The binder covers a mostly helical surface of a DUF4219 domain-containing protein from Pentapetalae, where aliphatic side chains lie among acidic residues and serines. Changes in binding described here, like the structures behind them, are predictions of a computational model and not observations.

Target sequence: MASNGLSLNTPQTFTGENYQIWSVKMKSYLEAYDLWEFVMEDRLIQPLPANPTLAQIKAHSDEKTKKYKVKTIIQNSVSDSIFSKIIACETAKKAWETLKQEYQGSEQGRQNQILNLKRDFESLRMQDDETIAKYSDRISLIVNKIRLLGEDFKDDKIVEKILVTISE

Starting minibinder, 82 residues: SVPLAASMLYFFRKLHRFSPSERAAARTIIAVLEAFLKILVNSGDPKEFSLIRLLRRLIRVLKESGDIERVKRLLEEYIANN

A model of the two together, with the target as the first chain:
């Protein structure tokens, strides 16, 4: 189990945030270990023929091992709360599709919220009787919301916004 | 950072030139510097620690003397040395 390098090199645990980034990294990880095909296809393991060759026995064993590894890797790559959503999935494909369905739309909603907050930031202006300190606080509230959603928002942009809009 | 300092210098030069009085310009510059100091301190970015030290010095200079020309010179020195 922990004796191979797979568990040491897995992507960070998926906790429900940043699904797009996690899913791309997990796919790349599985591709590097030649396991991604078992996510895309729900392969049936062909039974051994009568009088199988040693090569046939090894290929059959390797395919079974890969199928179980992929499911285990996905199950171990998520938090306990997310594991409860995929515990009944019999295949890696089903588990992956369940995570995609549950979290891909949530990621799009997060991105839409970020875009709306950025629009609010760009439209923000100092009020006639507002102090610079109060104006700065209002800008910081919007920026803090953007940062809490996981978007990098540089201080340079905040400073530039203040300088441009108080010049008006 | 140097781009931030340059933007501040440009703005303070413009404000100083077009303000109705030295005292009004100094008050506005202090308010701007205090807002930027709060933003940079809350960020905690180690790359901005030298600018934070400069901003504290600029605020002190303006509160003690109102010397806007010295503030501009100190910003110019920061830009030149970084």
């Amino acid at each position: 189990m922990a004796s191979n390098g797979l568990s040491l090199n897995t992507p960070q645990t998926f906790t429900g945030e940043n699904y797009q980034i996690w899913s791309v990294k997990m796919k790349s990880y599985l591709e590097a270990y030649d396991l991604w095909e078992f996510v895309m296809e729900d392969r049936l393991i062909q039974p051994l023929p009568a009088n199988p060759t040693l090569a046939q026995i090894k290929a059959h064993s390797d395919e079974k091992t890969k199928k179980y590894k992929v499911k285990t890797i996905i199950q171990n790559s998520v938090s306990d709360s997310i594991f409860s959503k995929i515990i009944a999935c019999e295949t890696a494909k089903k588990a992956w599709e369940t995570l995609k369905q549950e979290y891909q739309g949530s990621e799009q909603g997060r991105q839409n919220q970020i875009l709306n907050l950025k629009r609010d930031f760009e439209s923000l202006r100092m009020q006639d009787d507002e102090t610079i300190a109060k104006y700065s606080d209002r800008i910081s509230l919007i920026v803090n919301k953007i940062r809490l959603l996981g978007e990098d928002f540089k201080d340079d942009k905040i400073v530039e916004k203040i300088l441009v809009t108080i010049s008006e | 950072s140097v781009p931030l300092a340059a933007s501040m210098l440009y703005f303070f030069r413009k404000l100083h030139r077009f303000s109705p009085s030295e005292r009004a310009a100094a008050r506005t510059i202090i308010a701007v510097l205090e807002a930027f100091l709060k933003i940079l301190v809350n960020s905690g970015d180690p790359k901005e620690f030298s600018l934070i030290r400069l901003l504290r010095r600029l605020i002190r200079v303006l509160k003690e003397s109102g010397d806007i020309e010295r503030v501009k010179r100190l910003l110019e020195e920061y830009i030149a040395n970084n």

The target's nonpolar patch comprises Ile132, Ile158, Val159, Ile162, Leu163 and Ile166, with Asp137, Asp155 and Asp156 nearby. Throughout, residues numbered above 100 belong to the target and the rest to the binder. The starting design serves as the first lead.

## Mutant 1: F36I

Phe36, on binder helix 2, rests against the target's Val159, Ile162 and Leu163. Its replacement by isoleucine is strongly favored by the calculation, and the mutant becomes the current lead. Ile36 touches only Val159, so the contacts alone do not explain the gain. Perhaps a compact side chain lets the helix settle more comfortably.

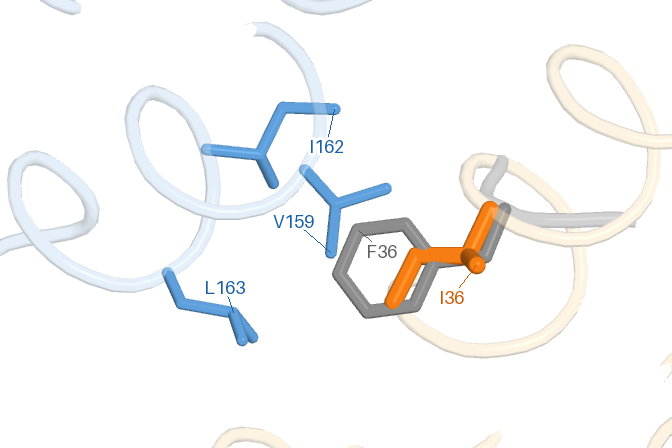
F36I beside target Val159, Ile162 and Leu163, with the old side chain gray, the new one orange and target residues blue. The close-ups each come from a single predicted structure, whose polar contacts are dashed; a bond that most other predictions lack is treated as absent in the text.

## Mutant 2: L4W

Leu4, on helix 1, lies against target Asp156 and Val159. Tryptophan here is strongly disfavored. It keeps the same neighbors, but the binder shifts, and Ile39 and Ser43 both lose Asp155. The bulky indole probably cannot fit without displacing the rest of the interface.

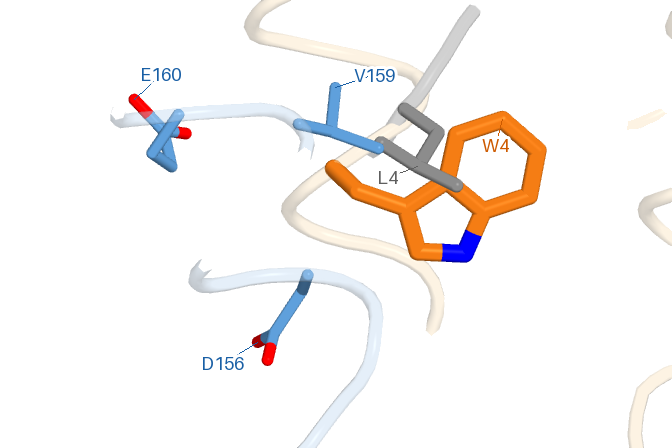
L4W with target Asp156, Val159 and Glu160.

## Mutant 3: A35E+I39L

On helix 2, Ala35 grazes target Ile132 and Ser136, while Ile39 meets Asp155 and Ile158. The calculation strongly disfavors the pair. Glu35 hydrogen-bonds to Ser136 but brings its negative charge near Asp137, and Leu39 keeps only Ile158. Repulsion, poorer packing or both could be responsible.

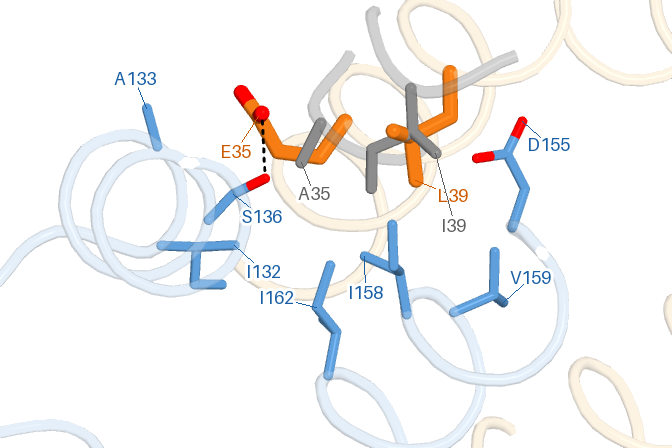
A35E+I39L with target residues including Ile132, Ser136, Asp155 and Ile158.

## Mutant 4: L4M+M8F+A31L+S43R

In the current lead, Leu4 contacts target Asp156 and Val159, Met8 brushes Leu163, Ala31 sits on Ile132, and Ser43 hydrogen-bonds to Asp155. This combination is disfavored.

Met4 adds Asp155 and Phe8 covers Val159 and Leu163, whereas Leu31 hardly reaches Ile132. Arg43 forms salt bridges with Asp152 and Asp155 but approaches the positive Arg147, and Ile39 loses Asp155. New contacts evidently need not improve a design, though no single substitution can be blamed.

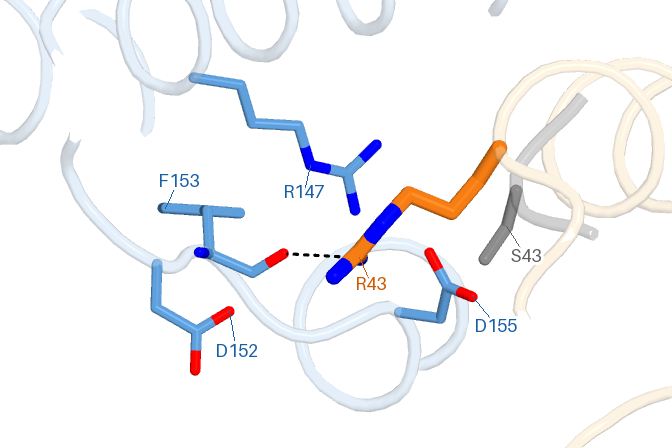
S43R with target Arg147, Asp152, Phe153 and Asp155.

## Mutant 5: I36M+K38S

Ile36 touches target Val159, and Lys38 forms a salt bridge with Asp137. Changing both is strongly disfavored by the calculation. Ser38 has no stable partner, while Met36 regains the neighbors Phe36 had. The missing salt bridge is a plausible cause, but methionine may also share phenylalanine's disadvantage.

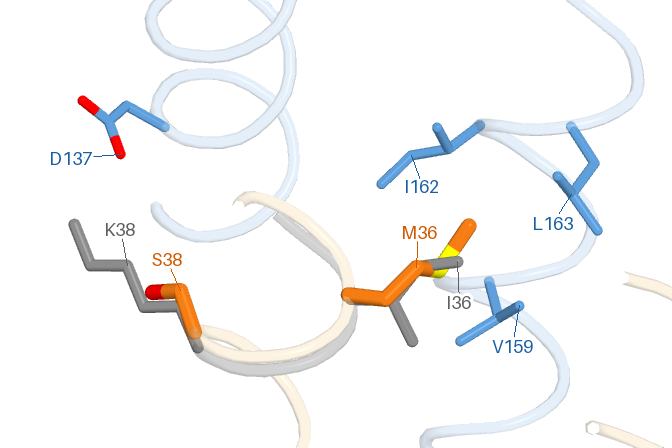
I36M+K38S with target Asp137, Val159, Ile162 and Leu163.

## Mutant 6: S43Y

Ser43, the hydrogen-bond partner of target Asp155, now changes alone. The calculation disfavors tyrosine. Its ring lies against Arg147 and Asp155 without that bond, and Ile39 again loses Asp155, suggesting that a large residue here can disturb neighboring packing.

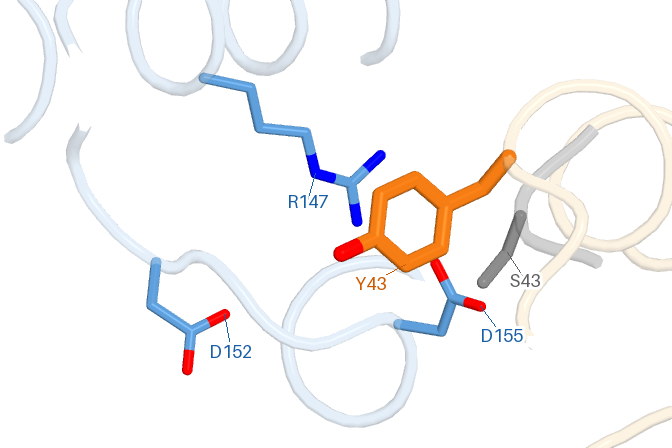
S43Y with target Arg147, Asp152 and Asp155.

## Mutant 7: M8L+I39S

Met8 only skims target Leu163, whereas Ile39 is seated against Asp155 and Ile158. The mutant is strongly disfavored, and the model cannot place it reliably on the target. A small polar serine would be expected to give up isoleucine's nonpolar packing, although M8L may contribute too.

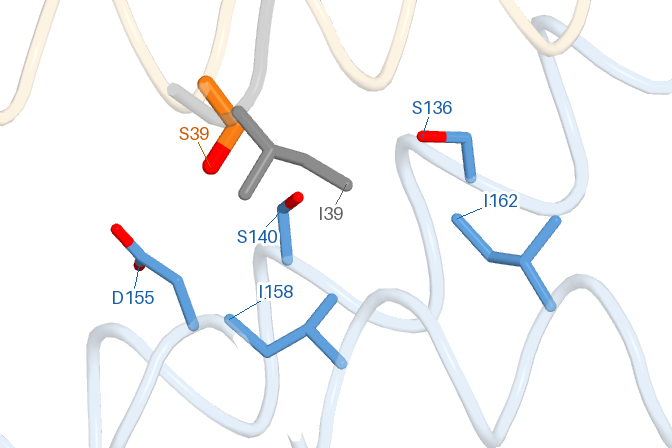
I39S, overlaid on the current lead's pose, with target residues including Asp155, Ile158 and Ile162.

## Mutant 8: L4F+K38H

These substitutions alter Leu4, against target Asp156 and Val159, and Lys38, paired with Asp137. Together they are strongly disfavored by the calculation. The modelled arrangement is too uncertain to yield contacts. Phenylalanine may crowd its site, as tryptophan appears to, and histidine, shorter than lysine and mostly uncharged, is probably a poor partner for aspartate.

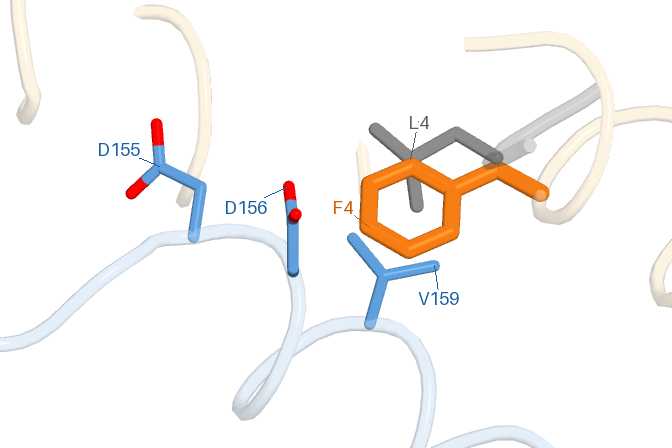
L4F with target Asp155, Asp156 and Val159.

## Mutant 9: F11H+E48Y

Phe11, on helix 1, covers target Leu163 and Ile166, and Glu48, on helix 3, sits near the likewise negative Asp156. The calculation favors this pair, which joins F36I in the current lead.

His11 contacts Leu163, Val164 and Ser167, hydrogen-bonding to Ser167 and the Leu163 backbone. Tyr48 leans on Asp155 and hydrogen-bonds to Asp156. Met8 and Phe12 also settle onto Leu163 and Val32 onto Ile166, while Ser43 loses its hydrogen bond. Relief of repulsion and better polar pairing may both help, but their shares cannot be separated.

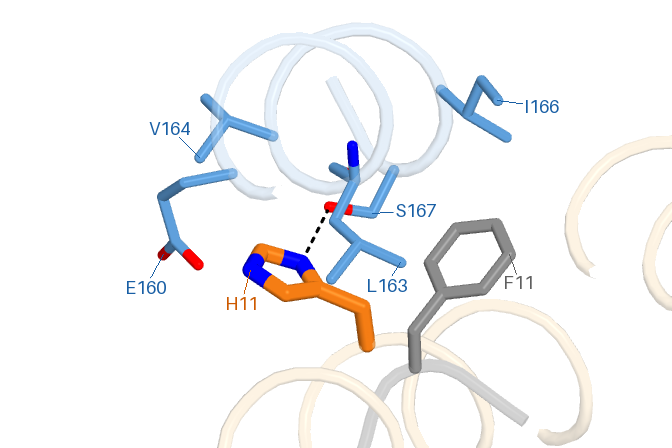
F11H with target Glu160, Leu163, Val164, Ile166 and Ser167.

## Mutant 10: H11L+S43R

His11 bonds to target Leu163 and Ser167, and Ser43 now only grazes Asp155. The mutant is neither favored nor disfavored, so the lead stands. Leu11 contacts Leu163, Ile166 and Ser167 without hydrogen bonds. Arg43 gains a salt bridge to Asp155 and a bond to the Phe153 backbone, but lies near Arg147. The effects may cancel, or both may be small.

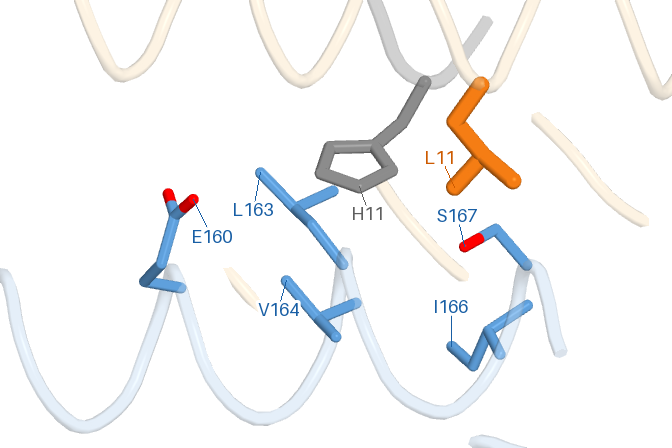
H11L with target Glu160, Leu163, Val164, Ile166 and Ser167.

## Mutant 11: V2A+L55I

Neither Val2 on helix 1 nor Leu55 on helix 3 has a lasting contact with the target. The calculation is essentially indifferent to the pair, which is not kept. The new residues also stay clear of the target, the likely reason so little changes.

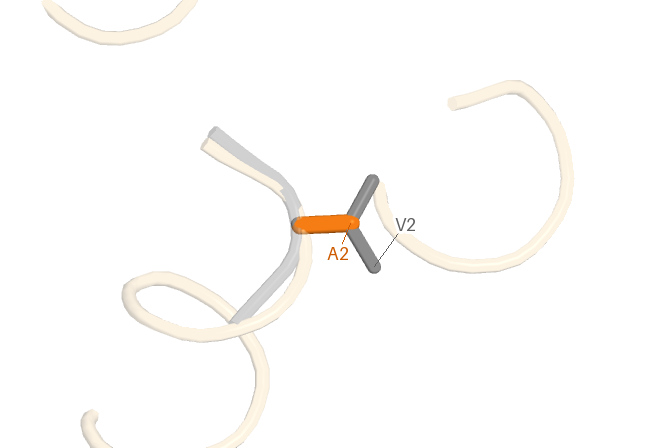
V2A, with no target residue near enough to draw.

## Mutant 12: V32I

Val32, on helix 2, touches target Ile132 and Ile166. The calculation shows no clear preference for isoleucine, and valine stays. Ile32 keeps only Ile166. Leu15 gains Ser167, while Phe12 loses Leu163 and His11 loses its backbone hydrogen bond, apparently an even exchange.

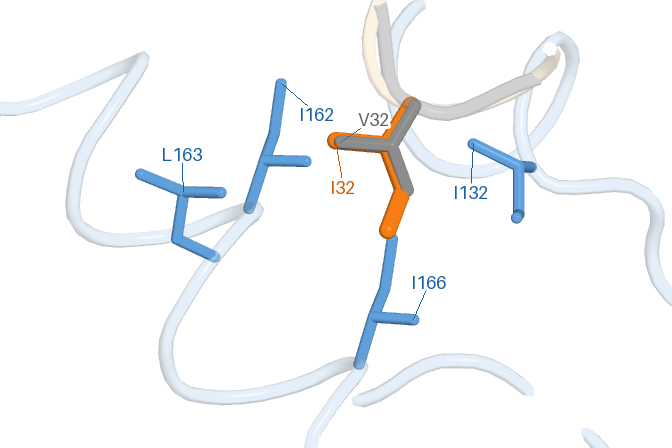
V32I with target Ile132, Ile162, Leu163 and Ile166.

## Mutant 13: L15I+F18K+A31G+L55I

Ala31 rests on target Ile132, while Leu15, Phe18 and Leu55 make no persistent contact. The set is favored by the calculation, and all four substitutions enter the current lead.

Ile15 now meets Ser167, Lys18 just reaches Ser167 and Glu168, and Gly31 scarcely touches Ile132. Leu4 loses Asp156, Val32 loses Ile132, and His11 loses its backbone bond. Added helix 1 packing, weak attraction to Glu168 or extra room beside Ile132 could each help. L55I seems a less likely cause, given mutant 11.

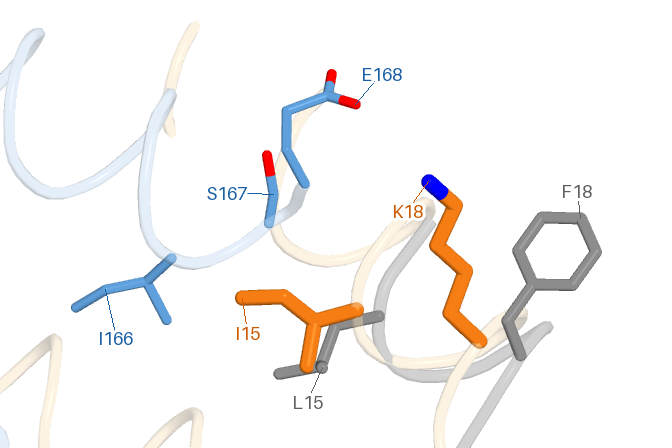
L15I+F18K with target Ile166, Ser167 and Glu168.

## Mutant 14: G31V

Gly31 makes only glancing contact with target Ile132. Valine in its place is disfavored by the calculation. Val31 does press against Ile132, so lost contact is not the explanation. Its branched side chain may be too bulky where helix 2 approaches the target.

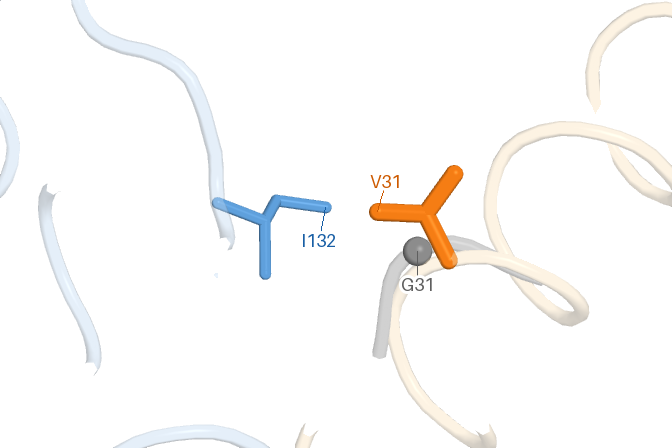
G31V with target Ile132.

## Mutant 15: T28Y+S43K

On helix 2, Thr28 lightly touches target Ile132 and Ile166, as Ser43 does Asp155. The calculation disfavors the mutant, leaving the lead unchanged. Tyr28 packs against both isoleucines, and Lys43 forms a salt bridge with Asp152 but sits near Arg147. Despite gains elsewhere, Ile39 loses Asp155 and Tyr48 loses its bond to Asp156. These losses may explain the result, and either substitution could cause them.

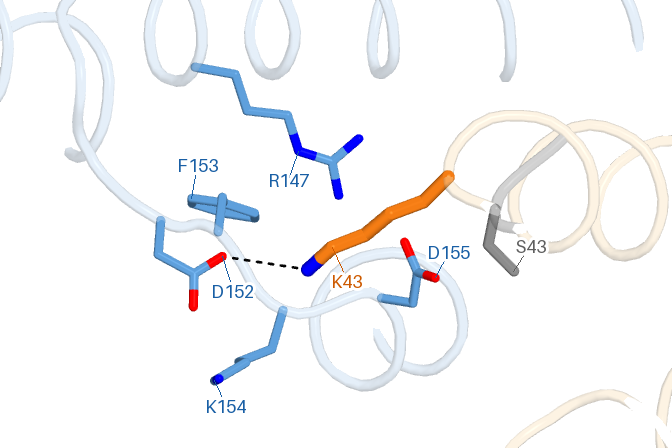
S43K with target Arg147, Asp152, Phe153, Lys154 and Asp155.

## The resulting design

The best design overall is mutant 13, which carries F11H+L15I+F18K+A31G+F36I+E48Y+L55I and is strongly favored over the start by the calculation.

Final sequence: SVPLAASMLYHFRKIHRKSPSERAAARTIIGVLEAILKILVNSGDPKYFSLIRLIRRLIRVLKESGDIERVKRLLEEYIANN

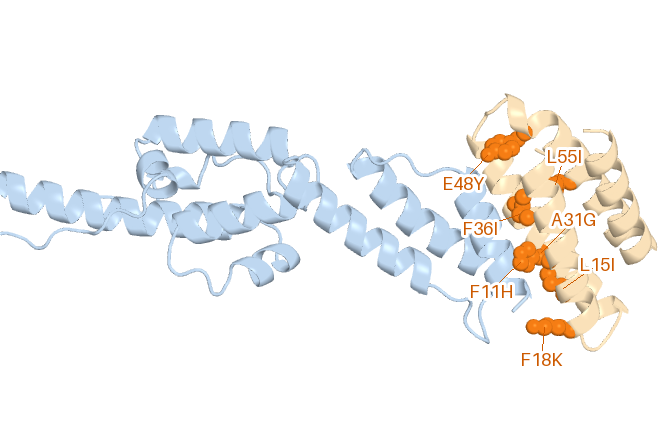
The final complex, with the target pale blue, the binder pale orange and side chains that differ from the start as orange spheres.

In its confidently predicted interface, binder Leu4, Met8, Phe12, Val32, Ile36 and Ile39 cover the target's Ile158, Val159, Leu163 and Ile166. Around them, Lys38 pairs with target Asp137, and Ser7, His11 and Tyr48 hydrogen-bond to Glu160, Ser167 and Asp156, respectively.

The predictions favor moderately sized aliphatic residues on the nonpolar patch, most clearly isoleucine over phenylalanine at binder position 36 and leucine over tryptophan at 4. They also favor small residues at 31 and 43. On evidence from combined substitutions only, they favor isoleucine at 39, a positive lysine at 38, and uncharged hydrogen-bonding side chains at 11 and 48. They suggest avoiding acidic residues beside target Asp137 or Asp156, large rings at 4 and 36, and added bulk that draws Ile39 away from target Asp155.